The target is the divalent-cation tolerance protein CutA from Mariprofundus erugo. Its site is a mostly helical surface bordered by strands and loops, and the binder is an antibody Fv.

Target sequence: MAHISIIQTTLGSPDDAEKITTALLDEHLAACVQTSGPIISSYRWQGNIDNSREWRLTIKTTEANCPAVVSWLEAHHPYQTPEIIWQSLGCTDAYAAWCHDSVRQEQGE

Starting Fv: VH: QVQLQQSGPGLVKPSGTLSLTCAVSGASLSIVSYLSWVRQSPGRGLEWIGGIYVDGKAKYSPSLKSRVTMSVDQPKNQFSLHLTSVTAADTAVYYCARQHGVSEYWGQGTLVTVSS VL: DIQLTQSPSSLSVSVGDRVTITCRASQAIYKFLAWYQQKPGKAPKLLLYAASYLQSGVPSRFSGSGSGTDFTLTISSLQPEDFATYYCQHFYGLHFFGGGTKVEIK

Folding the sequences together gives this model.
Amino acid sequence: MAHISIIQTTLGSPDDAEKITTALLDEHLAACVQTSGPIISSYRWQGNIDNSREWRLTIKTTEANCPAVVSWLEAHHPYQTPEIIWQSLGCTDAYAAWCHDSVRQEQGE
Amino acid sequence: QVQLQQSGPGLVKPSGTLSLTCAVSGASLSIVSYLSWVRQSPGRGLEWIGGIYVDGKAKYSPSLKSRVTMSVDQPKNQFSLHLTSVTAADTAVYYCARQHGVSEYWGQGTLVTVSS
Amino acid sequence: DIQLTQSPSSLSVSVGDRVTITCRASQAIYKFLAWYQQKPGKAPKLLLYAASYLQSGVPSRFSGSGSGTDFTLTISSLQPEDFATYYCQHFYGLHFFGGGTKVEIK
């Protein structure tokens, strides 16, 4: 059974979502980054229920790359305490192969 | 082939500053490259010193944080370690490493001796 | 800070033996663990990344398992070139190493 990793985070603007998407794809850390939004996030903050508009990134990558993506997001996310969550999911063999090929880096880089 | 070449003095006086540079060939330092330094005292295990991304985002070992800085010279494809106020306890072989996704390459190691 | 405890600290083994080395994290670290091999006078060599993923060029006799706090490096049939010291490292936040496991010829 083939597996990939899904990593999710949210951002306060579509521009930030695009910057992160470009960084991950251009550097071959992710096979696919899906942006959805705007979404409404509701949470308790400083004693009140707050609502904010956000954009969700769903990042598809290999299980091997998942720690590098998570570490990079934590270092570069614009929020002080960002949502960075991940999961290993079963997938078809063809999709797993496509993901592995998409994050494959050439020898010497 | 990616190679990391270390340079810097192998002898440093007590209370001085240890300075090492790691030059990378065969790959560019990109915004996702994680650049680190590790040391190993004679006959002892590996000790992580710190790591940095090209935009200056860094973390350092808590035991060294007050004395250590790292920097990246992206145009020169180099990154550096500075450790101040050295003592004999800082005598070690120092290694640089570059991680880019799952790829990781190490420098050759530099023995730095802290002695009068 | 997350502490990594490796066991055993040393092993005396023969060529062909199955070798198992463990690394225990003081708190859960998911799969953010790497395994390194180091021979005297050489830089460490990354064997496994993300607990179980073999680096290019690493022989298939090396395998890794674990998630959370308990991790294992296995060498299914030890070869002469495998006598070395092995380190685990977690690589989220602070990248501390375990204390090492020296694998020696019996």

All structures and binding effects here are computed, not measured. Numbering runs sequentially along each chain rather than by an antibody scheme. Each design is built on and compared with the reference, the best so far, beginning with the starting Fv.

## Design 1

Does heavy-chain Y53F + light-chain Y92F leave binding unchanged?

Result: Yes, predicted binding is about the same, and the reference stays. Heavy-chain F53 still lies against target W72, A75 and H76. Light-chain F92 loses the hydrogen bond to target E74 but still touches it and adds S71. Both hydroxyls seem dispensable here.

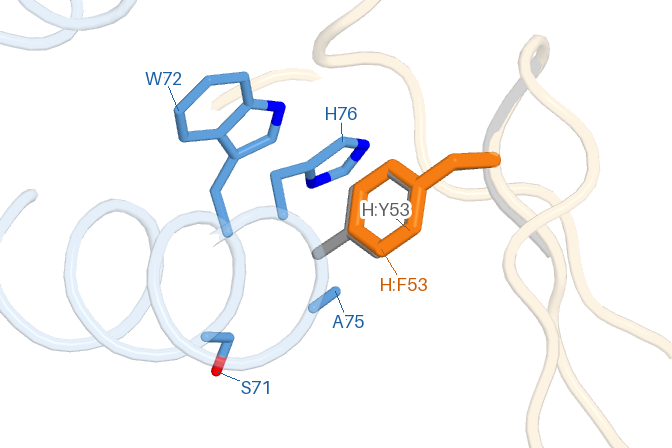
Heavy-chain Y53F, old side chain gray and new orange, with target S71, W72, A75 and H76 in blue. The close-ups each come from a single predicted structure, whose polar contacts are dashed; the discussion ignores those that don't recur across predictions.

## Design 2

Does binding survive heavy-chain Q99E + light-chain Y53E intact?

Result: No, it is predicted to weaken sharply. Beforehand, heavy-chain Q99 has no stable contact, while light-chain Y53 hydrogen-bonds to target E63. The variant cannot be placed reliably. Repulsion from E63 is plausible, but neither swap is isolated.

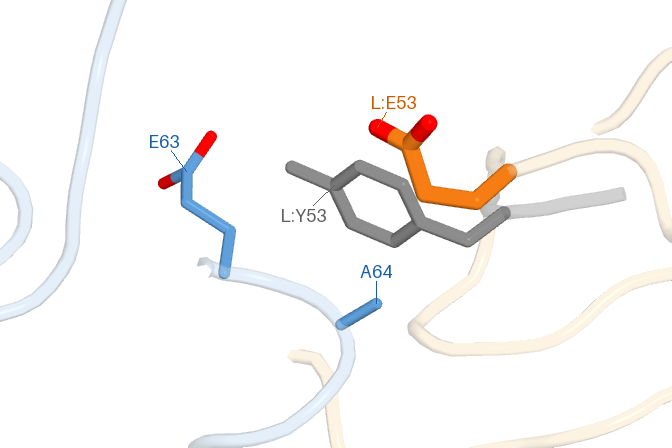
Light-chain Y53E, laid onto the reference pose, with target E63 and A64.

## Design 3

Is light-chain L94Y better, worse or a tie?

Result: A predicted tie, so it is not kept. Neither side chain at this CDR-L3 position consistently reaches the target.

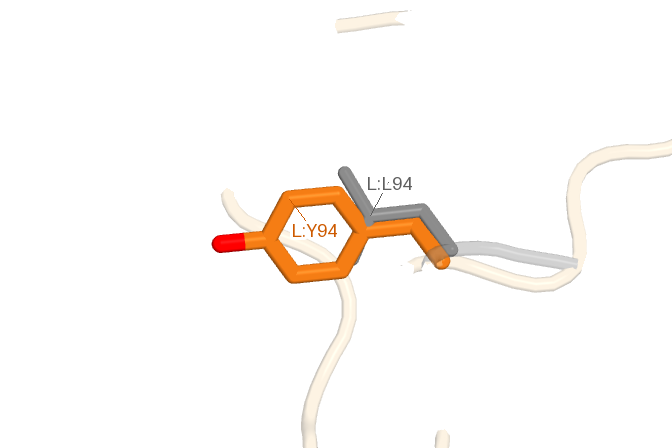
Light-chain L94Y, with no target residue close enough to draw.

## Design 4

What does heavy-chain S30K + light-chain Y30L do to target engagement?

Result: Weaker engagement is expected. The swaps replace a serine hydrogen-bonded to target E27 and a ring resting on target W86. Either loss could matter, but the new binding geometry is uncertain.

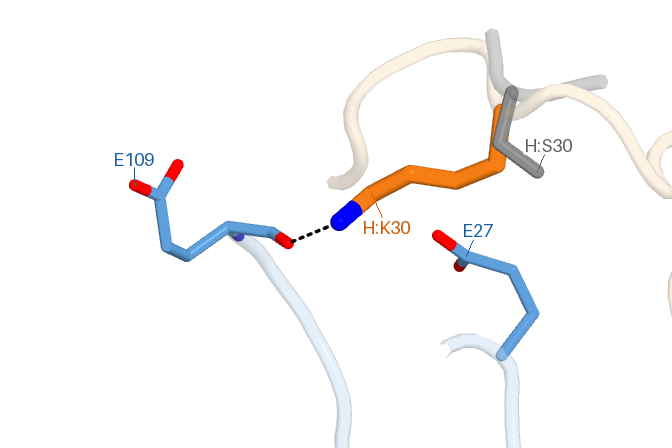
Heavy-chain S30K with target E27 and E109.

## Design 5

Does light-chain F32I leave binding unchanged?

Result: No, predicted binding drops steeply. The CDR-L1 phenylalanine covers target P67, V70 and W86, and no dependable pose emerges with isoleucine. This hydrophobic patch may need a broad, flat ring.

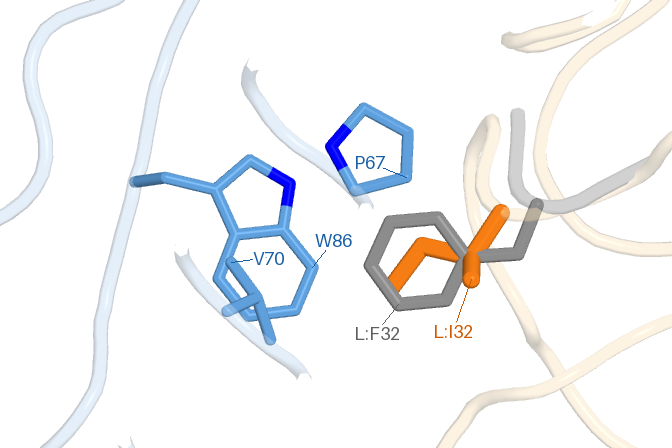
Light-chain F32I with target P67, V70 and W86.

## Design 6

Does binding survive light-chain F32W + F91V intact?

Result: Yes, and it is predicted to improve, making this the reference. Light-chain W32 covers the same patch plus target C66, while light-chain V91 retains target P67. Elsewhere, heavy-chain Y53 gains a hydrogen bond to the target W72 backbone, and heavy-chain K59 a salt bridge with target E74. The smaller valine may make room for tryptophan, though this design cannot separate their effects.

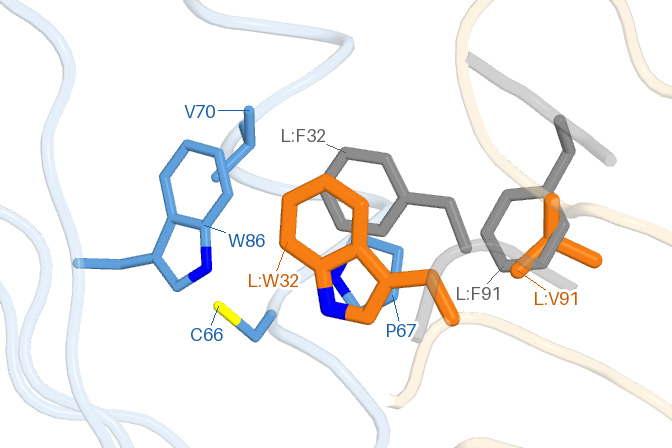
Light-chain F32W + F91V with target C66, P67, V70 and W86.

## Design 7

Is heavy-chain L35F better, worse or a tie?

Result: Better in the prediction, and carried forward. Neither residue makes lasting contact with the target, so contacts do not explain the gain. The ring might brace the binding loops from within.

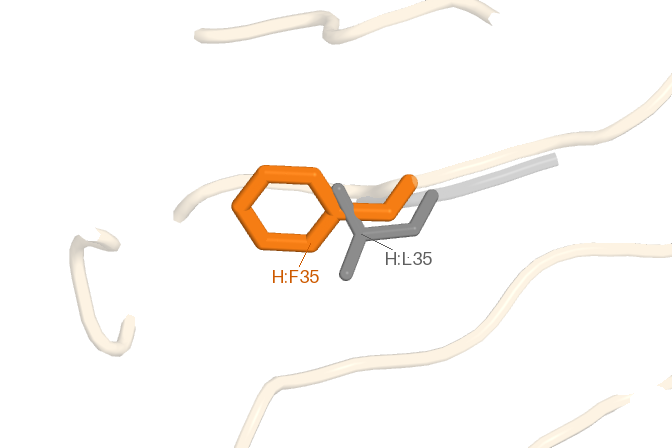
Heavy-chain L35F, with no target residue close enough to draw.

## Design 8

How does heavy-chain H100R affect target engagement?

Result: Stronger engagement is expected, and the swap joins the reference. The CDR-H3 histidine hydrogen-bonds to the target E27 backbone; arginine bonds to the backbones of both E27 and H28 and still lies against Q105. Its long reach and multiple donors probably suit these carbonyls. Hydrogen bonds also appear from heavy-chain R98 to target Q105 and light-chain K31 to target S88.

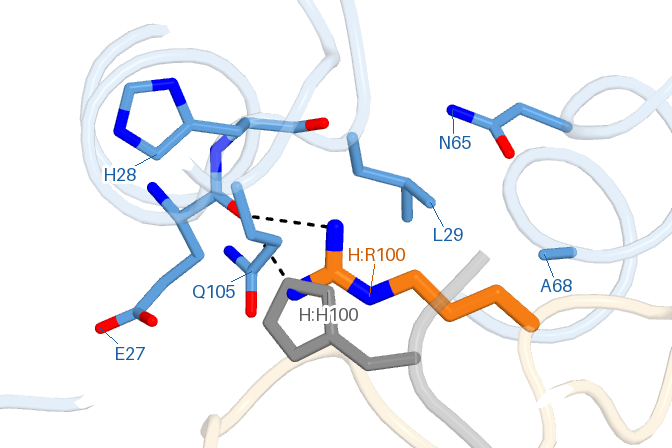
Heavy-chain H100R with target E27, H28, L29 and Q105.

## Design 9

Does heavy-chain R100S leave binding unchanged?

Result: No, computed binding falls sharply. Serine only grazes target E27 and Q105, the backbone hydrogen bonds disappear, and the Fv shifts position. It is probably too short to span the gap.

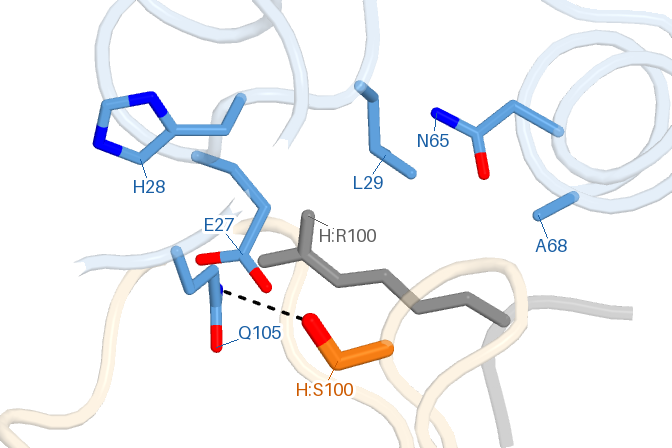
Heavy-chain R100S with target E27, H28, L29 and Q105.

## Design 10

Does binding survive light-chain W32F intact?

Result: No, it is modelled as far weaker. Phenylalanine touches the same target residues, but the hydrogen bonds from heavy-chain R98 and light-chain K31 to target Q105 and S88 are lost, while others form. Tryptophan's larger face seems to matter, at least alongside light-chain V91.

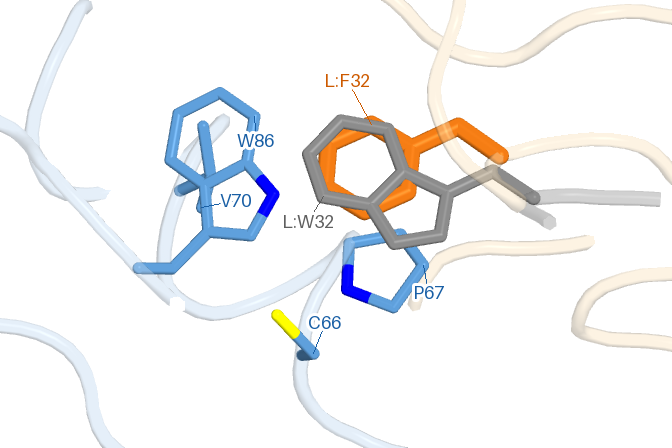
Light-chain W32F with target C66, P67, V70 and W86.

## Design 11

Is heavy-chain R100Y better, worse or a tie?

Result: Far worse, by prediction. Tyrosine meets target L29 and hydrogen-bonds to Q105, but gives up the E27 and H28 backbone bonds. Bulk apparently cannot replace them.

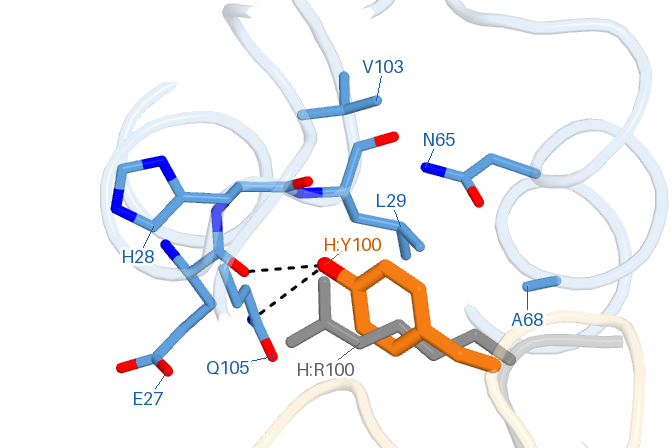
Heavy-chain R100Y with target E27, H28, L29 and Q105.

## Design 12

What does light-chain Y30V do to target engagement?

Result: Weaker engagement is predicted. Tyrosine leans on target W86, which the short valine no longer holds. Light-chain K31 also loses its salt bridge to target E63 and hydrogen bond to S88, suggesting that the ring helps seat CDR-L1.

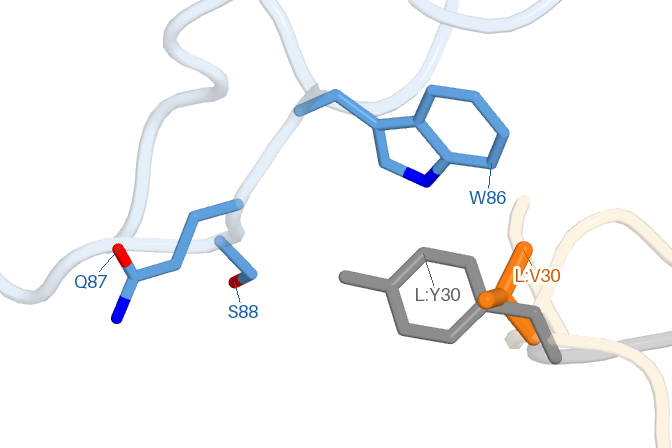
Light-chain Y30V with target W86, Q87 and S88.

## Design 13

Does heavy-chain R100Q leave binding unchanged?

Result: No, predicted binding is much lower. Glutamine keeps the target H28 backbone bond and adds bonds to N65 and Q105, but misses E27. Arginine's reach or positive charge likely matters more than these additions.

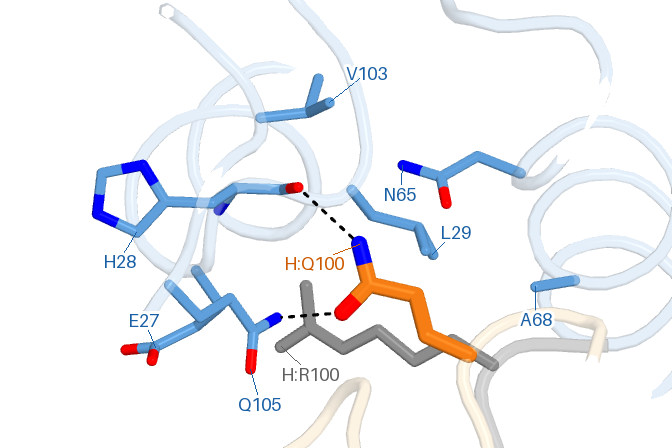
Heavy-chain R100Q with target E27, H28, N65 and Q105.

## Design 14

Does binding survive heavy-chain Y53I intact?

Result: No, computed binding weakens greatly. The CDR-H2 tyrosine nestles against target W72, A75 and H76, whereas isoleucine merely brushes H76. Both this position and heavy-chain I31 lose hydrogen bonds to target W72. Since phenylalanine is tolerated in design 1, the ring is probably the key feature.

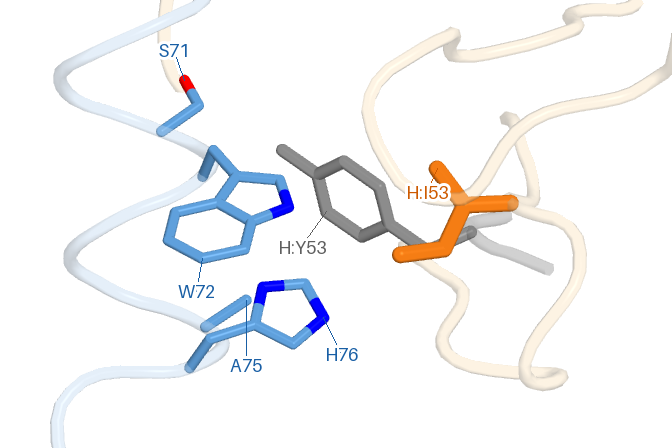
Heavy-chain Y53I with target S71, W72, A75 and H76.

## Design 15

Is heavy-chain V32W better, worse or a tie?

Result: Worse, as modelled. Tryptophan reaches target A23 and H76 but leaves L29, and neighbouring heavy-chain I31 loses its hold on target E27 and W72. The extra bulk may displace CDR-H1.

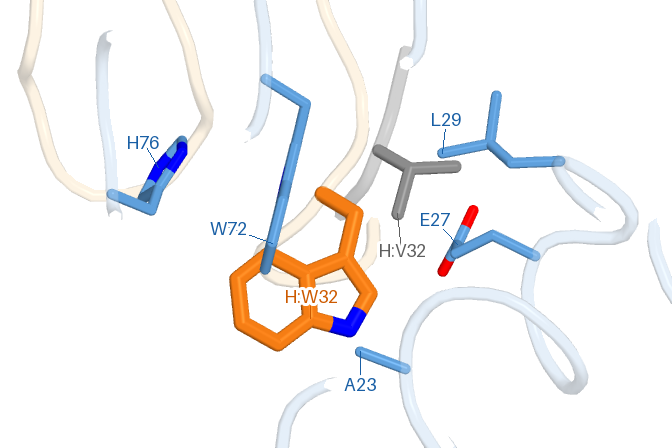
Heavy-chain V32W with target A23, E27, L29, W72 and H76.

## Design 16

How does light-chain Y30G + W32F affect target engagement?

Result: Weaker engagement is expected. Glycine gives up target W86, phenylalanine keeps tryptophan's partners, and light-chain K31 lets go of target E63 and S88. The contacts do not explain why the drop is milder than with light-chain W32F alone.

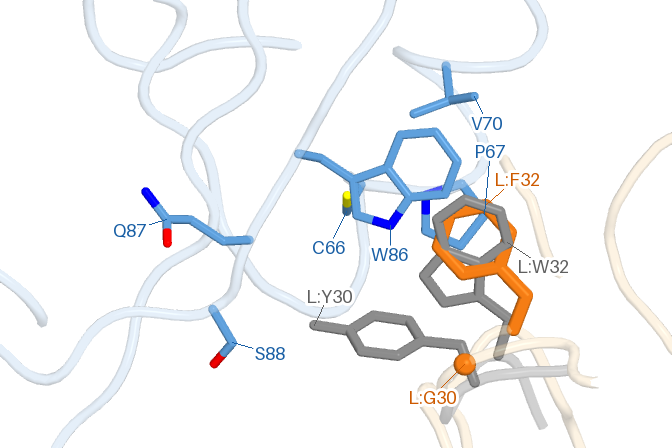
Light-chain Y30G + W32F with target C66, P67, V70, W86 and S88.

## What the target wants

Design 8 is the best overall, with far better predicted binding than the start. It carries heavy-chain L35F + H100R and light-chain F32W + F91V.

Final Fv: VH: QVQLQQSGPGLVKPSGTLSLTCAVSGASLSIVSYFSWVRQSPGRGLEWIGGIYVDGKAKYSPSLKSRVTMSVDQPKNQFSLHLTSVTAADTAVYYCARQRGVSEYWGQGTLVTVSS VL: DIQLTQSPSSLSVSVGDRVTITCRASQAIYKWLAWYQQKPGKAPKLLLYAASYLQSGVPSRFSGSGSGTDFTLTISSLQPEDFATYYCQHVYGLHFFGGGTKVEIK

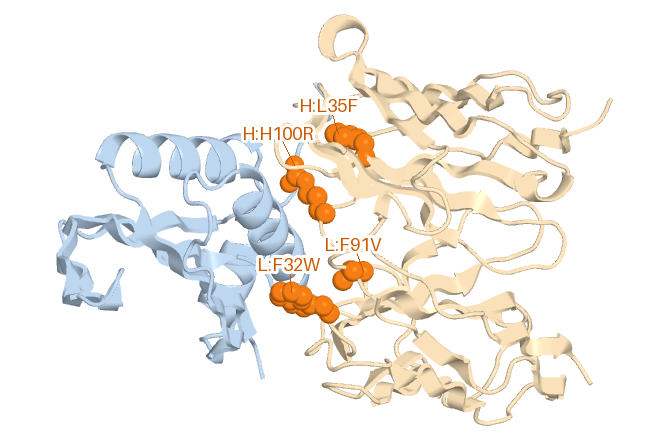
The final complex, target pale blue and binder pale orange, with side chains that differ from the start as orange spheres.

On the heavy chain, the predictions favor arginine at 100 to reach the target E27 and H28 backbone, an aromatic ring at 53 against target W72, A75 and H76, and compact valine at 32 beside target L29. They also favor phenylalanine at 35, without direct contact.

On the light chain, they favor tryptophan at 32 over target C66, P67, V70 and W86, tested only with valine at 91, and tyrosine at 30 against W86. Light-chain Y53 and heavy-chain S30, which hydrogen-bond to target glutamates, look worth keeping, though that evidence comes from paired swaps.

The predictions argue against shrinking the rings at light-chain 30 and 32 or heavy-chain 53, replacing heavy-chain R100, putting a bulky ring at heavy-chain 32 and, more tentatively, placing an acid beside target E63.